# A minibinder against ribosomal protein uS9

The target was uS9, a protein of the bacterial small ribosomal subunit: MASRRPVYATGKRKEAVAKLWLIPGGTGKEDINGRGMLDYFGRESLIILIKQPLVAAELEGKFDIKANLLGGGKSGQAGALRLAIARALVKHNPELKPLMRQNGFLTRDAREVERKKYGQPKARKRFQFSKR

The starting binder had 93 residues: DKLKRYLKRQLEELKEEMKKRGASSPMSRRLRFLEYVFAIVVSHDGHDDHHDDDDDDDDDGDDDDSDHGQLQQILRFLRSIIRRLREKLKRRR

Here is the predicted structure of the unmutated complex.
């Protein structure tokens, strides 16, 4: 078979850690902790969140996704995996880095990018400061 | 709500533009995907079981951990993708 090396990356969000192997030239197969992505996460909205970097890069269906997720809840794990995918895409094609940054996929706090770009208020920030 | 209606209109306009200009097969596939994702987001919003009725939370909040914050982020993402596809369609003139 063609030499399609997996692109390894990690992502973290809160207590969740995602270890990702993104395989070029795939058919869009998805293996999350040995289960299908929808089977594991249970909600299609989380799947959409996870796949955002691939959709933004117009690469959906071009990679197989294998991931090990640890810690946190499903929502945190989805965010961690999204970050890992964005990192892997940048490793595979560094020209994608501005696109991933512009969409906020390379930061653990995506709201900072959206806030600065659109000038919207940030209510969650005040609560997070209070809890630290 | 406003963003949902805006996106619905943008998707309809994009579909009409693609019909008029003869969009490529990859472009048509992306339109169908965008319509599919939009339908899921609309269905999820109506299915959302969260009951955050406290209105003492400031609108300044960025709540990417809640279902509401996730849906808003997805909607903004759809807007950006629609814009990019419309730009590609214009270049194919």
């Amino acid at each position: 078979m063609a030499s399609r090396r997996p692109v390894y990356a990690t992502g973290k969000r809160k207590e969740a850690v995602a270890k990702l192997w993104l395989i070029p030239g795939g058919t869009g197969k998805e293996d999350i902790n040995g289960r299908g992505m929808l089977d594991y996460f249970g909600r299609e909205s989380l799947i959409i969140l996870i796949k955002q970097p691939l959709v933004a890069a117009e690469l959906e269906g071009k990679f197989d996704i294998k991931a090990n997720l640890l810690g946190g809840g499903k929502s945190g794990q989805a965010g961690a995996l999204r970050l890992a995918i964005a990192r892997a895409l940048v490793k595979h094609n560094p020209e994608l880095k501005p696109l991933m940054r512009q969409n906020g996929f390379l930061t653990r706090d995506a709201r900072e990018v959206e806030r600065k770009k659109y000038g919207q208020p940030k209510a969650r920030k005040r609560f997070q400061f209070s809890k630290r | 709500d406003k963003l949902k209606r805006y996106l619905k209109r943008q998707l309809e306009e994009l579909k009409e533009e693609m019909k008029k200009r003869g969009a490529s097969s990859p472009m048509s596939r992306r339109l169908r995907f965008l319509e599919y994702v939009f339908a899921i987001v609309v269905s999820h919003d109506g299915h959302d079981d969260h009951h955050d009725d406290d209105d003492d939370d400031d609108d300044d909040g960025d709540d990417d951990d809640s279902d509401h914050g996730q849906l808003q982020q997805i909607l903004r993402f759809l807007r950006s993708i629609i814009r990019r596809l419309r730009e590609k369609l214009k270049r194919r003139r």

The site was a helical surface of uS9, with hydrophobic I48, L49, V55 and A56 flanked by charged residues. The binder faced it with helices 2 and 4, while an aspartate-rich loop reached toward the target's R13 and K14.

All structures and binding effects described here were computed predictions, not measurements. Each design was made from, and compared with, the best so far, called the reference.

## The helical face and the acidic loop

Design 1 changed I to A at position 40 and I to F at position 81. I40, in helix 2, had rested against the target's E44 and I48, and I81, in helix 4, against its A56. The modelled interface deteriorated, and the binder could not be placed reliably. Alanine may have left a gap, or phenylalanine may have crowded its neighbours.

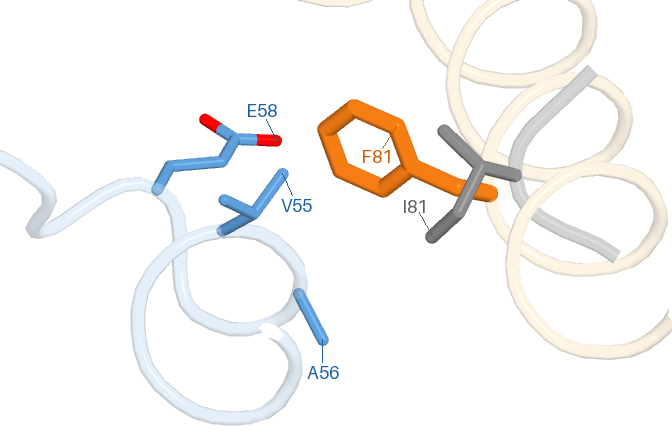
I to F at position 81 near target V55, A56 and E58, with the old side chain gray, the new one orange and the target's residues blue. Only one of the repeated predictions is pictured each time, with dashes for its possible hydrogen bonds; the description keeps to bonds found in a majority of the models.

Design 2 changed D to F at position 60 and G to Y at position 61. In the loop, D60 had leaned on the target's K122, which G61 only grazed. The prediction hardly moved, so the starting design remained the reference. No dependable pose showed where the rings went.

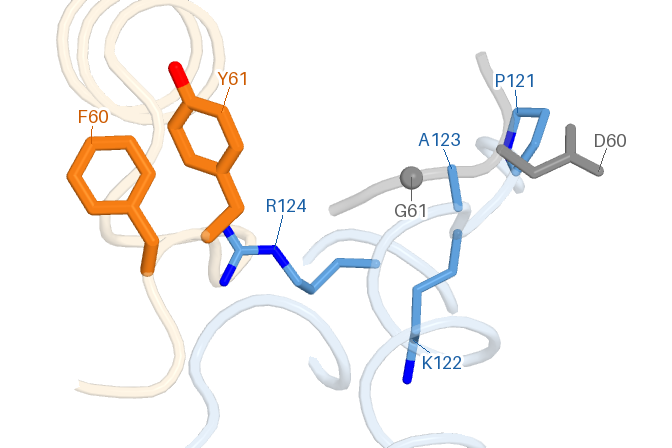
D to F at position 60 and G to Y at position 61, laid onto the reference pose near target K122.

Design 3 combined R to H at position 30, D to V at position 59 and I to T at position 74. R30, in helix 2, had hydrogen-bonded to the backbone of target V55, touched E58 and formed a salt bridge with E60. I74, in helix 4, had covered target I48 and L49, while loop residue D59 had no stable partner. Together the edits were expected to hurt, and the pose was uncertain. Histidine lacks arginine's reach and reliable charge, and threonine offers less hydrophobic surface, so either could have contributed.

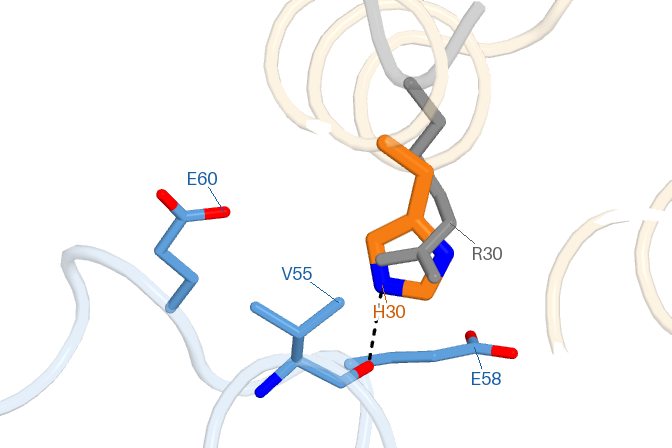
R to H at position 30, with target V55, E58 and E60.

In design 4, D went to T at position 59, again away from the target, and Q to L at position 73, where the helix 4 glutamine had hydrogen-bonded to target R82. The modelled interface worsened. No reliable pose emerged, but leucine's side chain could not have kept that bond.

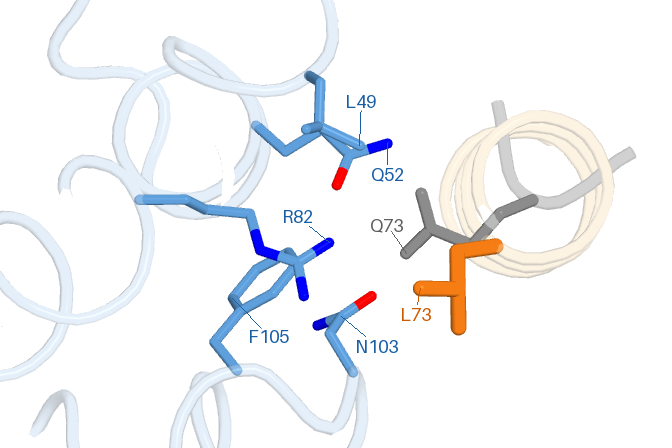
Q to L at position 73, with target L49, Q52 and R82.

Design 5 introduced D to Y at position 57 and Q to Y at position 70. D57 had made no lasting contact from the loop, whereas Q70, in helix 4, had touched target L49 and hydrogen-bonded to S75. Predicted binding stayed about level, and the reference stood. An unresolved pose left the result unexplained.

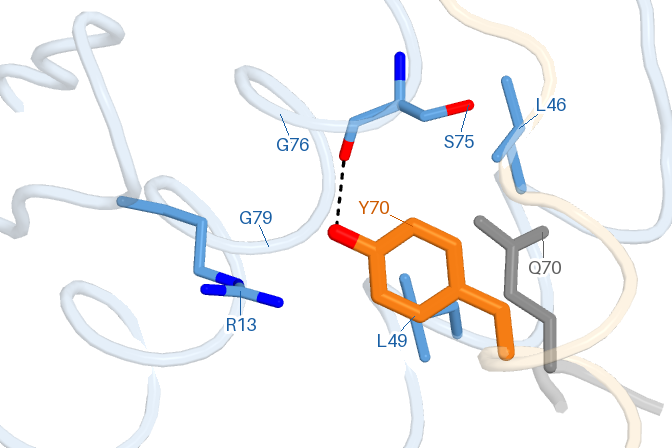
Q to Y at position 70, with target L46, L49 and S75.

## Around the binder's aromatic residues and loop

Design 6 changed D to L at position 62, F to K at position 77 and R to A at position 84. F77, in helix 4, had nestled among target Q52, V55, A56 and F105. R84 had only brushed target A56 and L99, and D62 had no regular partner. The modelled interface deteriorated, with no trustworthy placement. A charged lysine in that largely hydrophobic patch was a plausible cause.

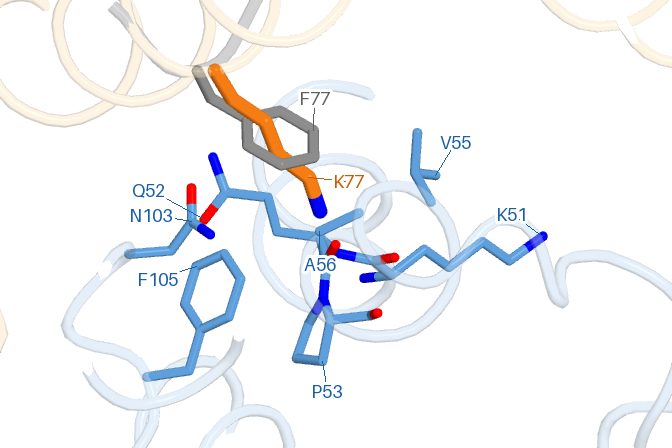
F to K at position 77, laid onto the reference pose near target Q52, V55, A56 and F105.

Design 7 made the edits F to L at position 33, D to N at position 60 and R to Y at position 84. F33, in helix 2, had lain against target V55, D60 against K122, and R84 lightly against A56 and L99. This combination was expected to hurt. The pose was unclear, though leucine may have covered V55 less well.

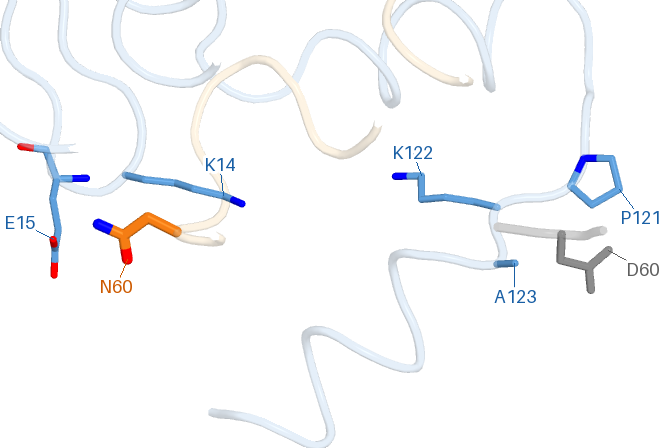
D to N at position 60, laid onto the reference pose near target K14 and K122.

Design 8 brought together D to E at position 58, Q to E at position 73 and F to L at position 77. Loop residue D58 had no steady contact, Q73 had bonded to target R82, and F77 had filled the patch beside target F105. Again the modelled interface declined, without a credible pose. Glutamate could in principle pair with R82, so the lost ring was the more obvious suspect.

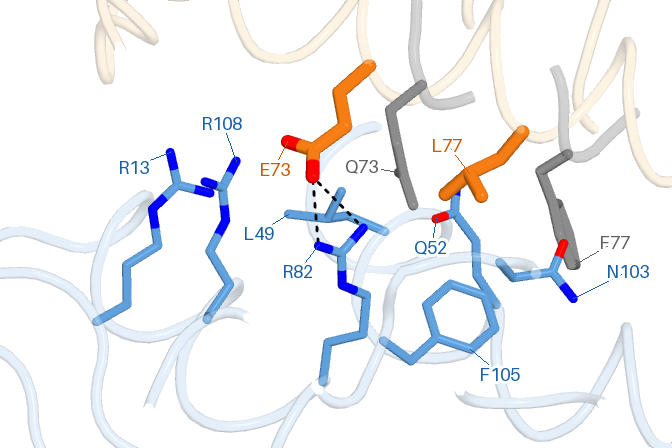
F to L at position 77 and Q to E at position 73, with target Q52, R82 and F105.

Design 9 edited the loop, with G to D at position 61 and D to Q at position 64. G61 had skimmed target K122, and D64 had skimmed R13 and A110. The edits were expected to make little difference and were not kept. The binder shifted, D61 found no stable partner, and Q64 just reached target R13 and R82, suggesting that little was gained or lost.

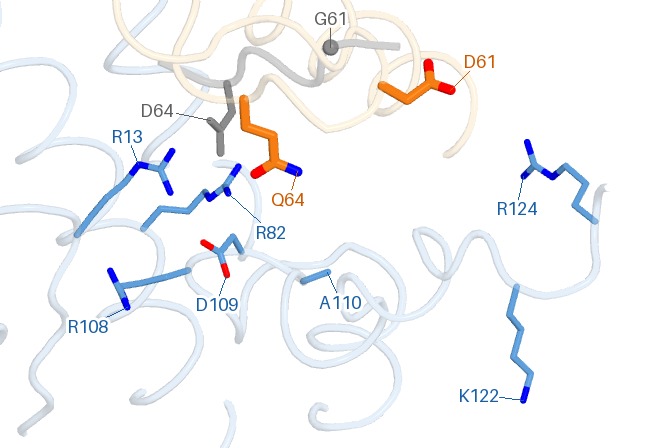
D to Q at position 64 and G to D at position 61, with target R13, R82 and K122.

Design 10 paired R to K at position 76 with F to L at position 77. R76 had made only glancing contact with target E114, beside the well-packed F77. The modelled interface deteriorated, and placement was unreliable. Since the other edit was conservative and peripheral, this added to the suspicion that position 77 needed its ring.

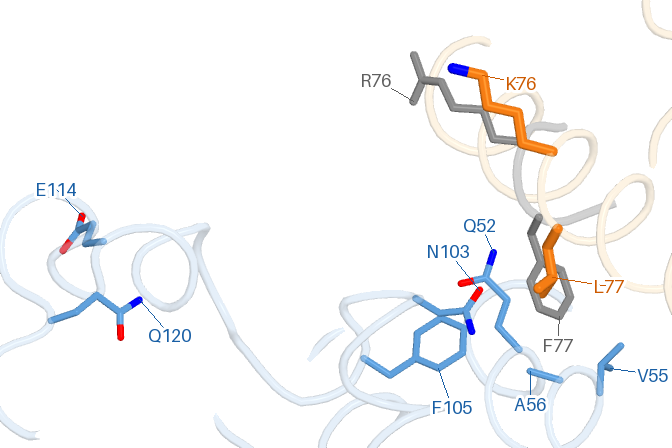
F to L at position 77 and R to K at position 76, with target V55, F105 and E114.

## The start of helix 4

Design 11 changed K to A at position 2 and D to R at position 67. K2, in helix 1, had no steady target contact, while D67 had formed a salt bridge with target R43. The modelled interface improved, and this became the reference. The pose shifted, A2 stayed out of contact, and R67 sat close to the equally positive R43. Those contacts did not explain the gain.

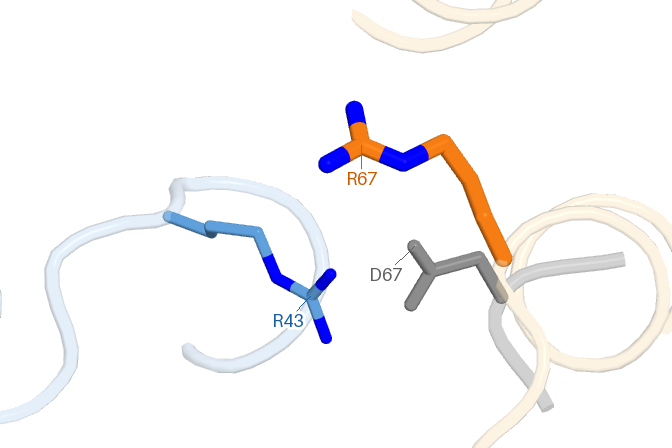
D to R at position 67, with target R43.

Design 12 applied D to F at position 65, I to K at position 74 and R to K at position 84. In the new reference, loop residue D65 had rested on target S75, I74 on S45, I48 and L49, and R84 lightly on A56, L99 and N103. These edits were expected to hurt badly. No dependable pose remained; like the earlier threonine, lysine at 74 probably suited its hydrophobic partners poorly.

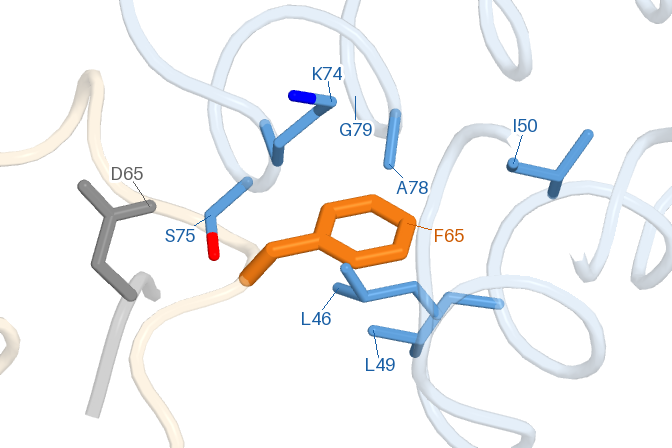
D to F at position 65, laid onto the reference pose near target L46, K74 and S75.

Design 13 changed Q to M at position 72 and Q to Y at position 73. Q72 had no consistent partner, and Q73 had lain against target L49. The modelled interface deteriorated sharply, leaving the pose in doubt. Tyrosine may have been too bulky for that space.

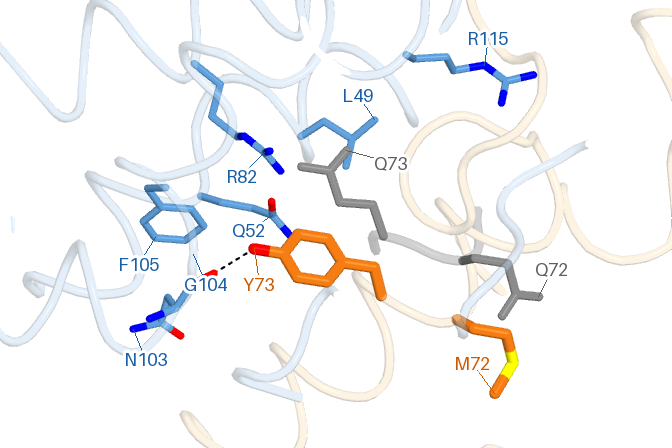
Q to Y at position 73 and Q to M at position 72, with target L49, Q52 and R82.

## The rim around target R43 and S45

Design 14 combined H to E at position 44 with Q to D at position 73. H44, in helix 2, had scarcely reached target E44, and Q73 had touched target L49. The modelled interface improved greatly, giving a new reference.

The binder's E44 formed a salt bridge with target R43, hydrogen-bonded to the backbone of target E44 and S45, and also bonded to and packed against S45. D73 kept L49 while adding a hydrogen bond to target Q52 and a salt bridge with R82. Binder Y36 gained a hydrogen bond to target E44. Each new acid had found an arginine, a likely source of the gain, though neither was tested alone. The earlier glutamate at 73 may have been too long, or masked by the loss of F77.

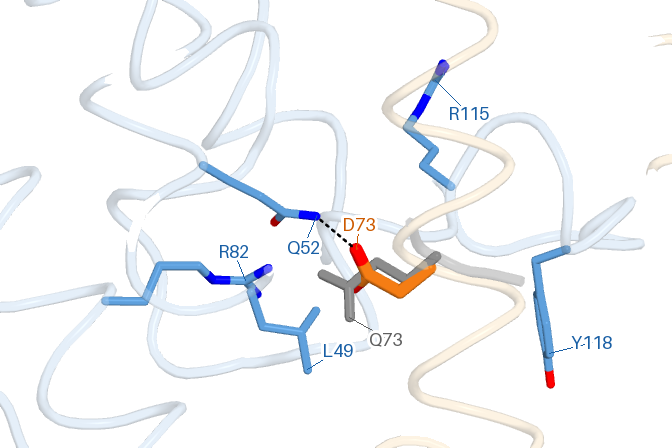
Q to D at position 73, with target L49, Q52 and R82.

Design 15 changed E to D at position 44 and S to G at position 80. Binder E44 had held the network around target R43 and S45, while S80, in helix 4, had grazed target N103. The pair was expected to hurt. D44 kept the salt bridge and a hydrogen bond to S45 but lost the backbone bonds and packing. G80 made no steady contact, and binder D65 left target S75. Aspartate was probably too short, although glycine may also have loosened the helix.

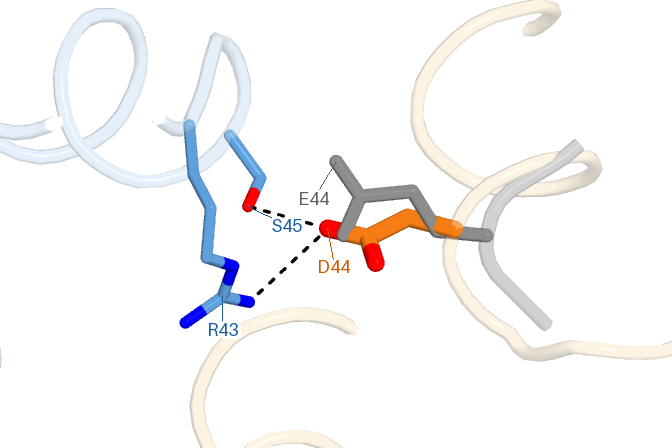
E to D at position 44 near target R43 and S45, with the old binder laid onto the new pose.

Design 16 edited helix 2: Y to W at position 36, V to T at position 37 and E to F at position 44. Y36 had bonded to target E44, V37 had touched I48, and binder E44 had engaged R43 and S45. The modelled interface suffered a large decline. W36 and T37 both met target I48, but F44 had no stable partner. The pose shifted, separating binder D62 from target K14 and binder Q70 from R43. Losing the glutamate's polar network was the likeliest reason.

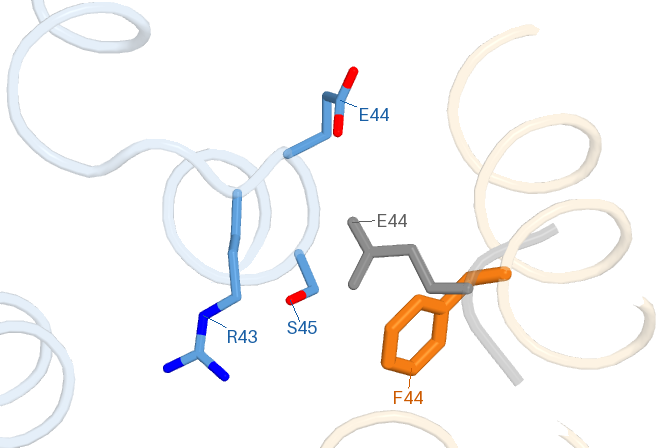
E to F at position 44, with target R43, E44 and S45.

## Packing near target I48 and S45

Design 17 changed V to A at position 37, I to V at position 40 and D to E at position 58. V37 had touched target I48, I40 had touched E44 and I48, and D58 had hydrogen-bonded to the backbone of target G76. These edits were expected to help, and the design became the reference.

A37 still met I48, V40 added target S45 to its contacts, and binder E58 had no steady partner. Binder Y36 now packed against I48 too, and D64 formed a salt bridge with target R13. Slightly smaller side chains may have let helix 2 settle closer, though the alanine at 40 in design 1 may have been too small.

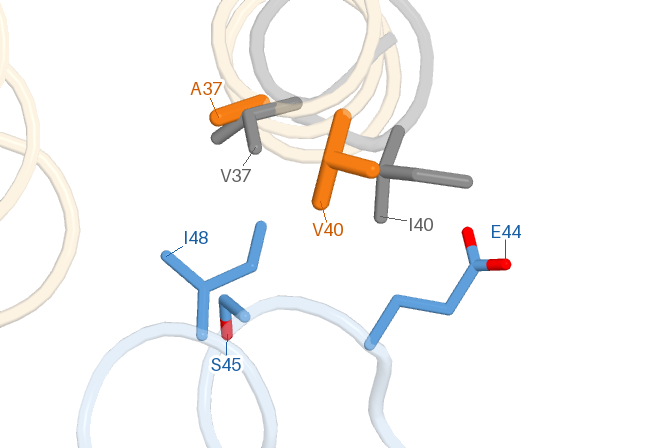
I to V at position 40 and V to A at position 37, with target E44, S45 and I48.

Design 18 made the edits G to E at position 61 and L to Y at position 71. G61 had no lasting contact, and L71, in helix 4, had just reached target S45. The modelled interface was essentially unchanged, and the reference stood. Y71 settled against S45 and binder R67 against target R43, while E61 stayed unpaired. The extra packing apparently added little.

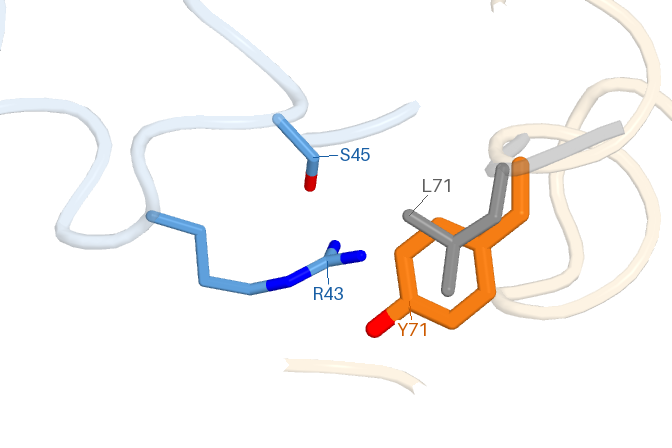
L to Y at position 71, with target R43 and S45.

## What uS9 wants from a binder

Design 17 was the best overall, carrying the edits of designs 11, 14 and 17. Its modelled interface was confidently placed and far better than the starting one.

Its sequence was: DALKRYLKRQLEELKEEMKKRGASSPMSRRLRFLEYAFAVVVSEDGHDDHHDDDDDDEDDGDDDDSRHGQLQDILRFLRSIIRRLREKLKRRR

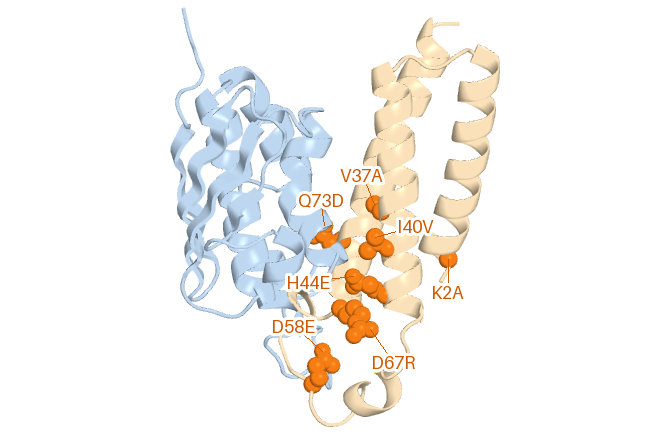
The final complex, with the target pale blue, the binder pale orange and side chains that differ from the start as orange spheres.

The predictions favored a hydrophobic centre: binder F77 against target V55, A56 and F105, F33 on V55, and I74 on I48 and L49. Compact A37 and V40 fitted beside Y36 over target I48.

Around that centre, they favored well-placed polar groups, notably glutamate at 44 for target R43 and S45, and aspartate at 73 for Q52 and R82. Binder Q70 bonded to target R43 and S75, R30 and K88 paired with target E58, and loop aspartates 62, 64 and 65 met the basic R13 and K14.

The predictions disfavored designs that replaced F77, made position 74 polar, put leucine or tyrosine at 73, or exchanged the glutamate at 44 for aspartate or phenylalanine. Aromatic residues added to the loop brought no predicted gain. Because edits always came in groups, these preferences for individual positions remained inferences.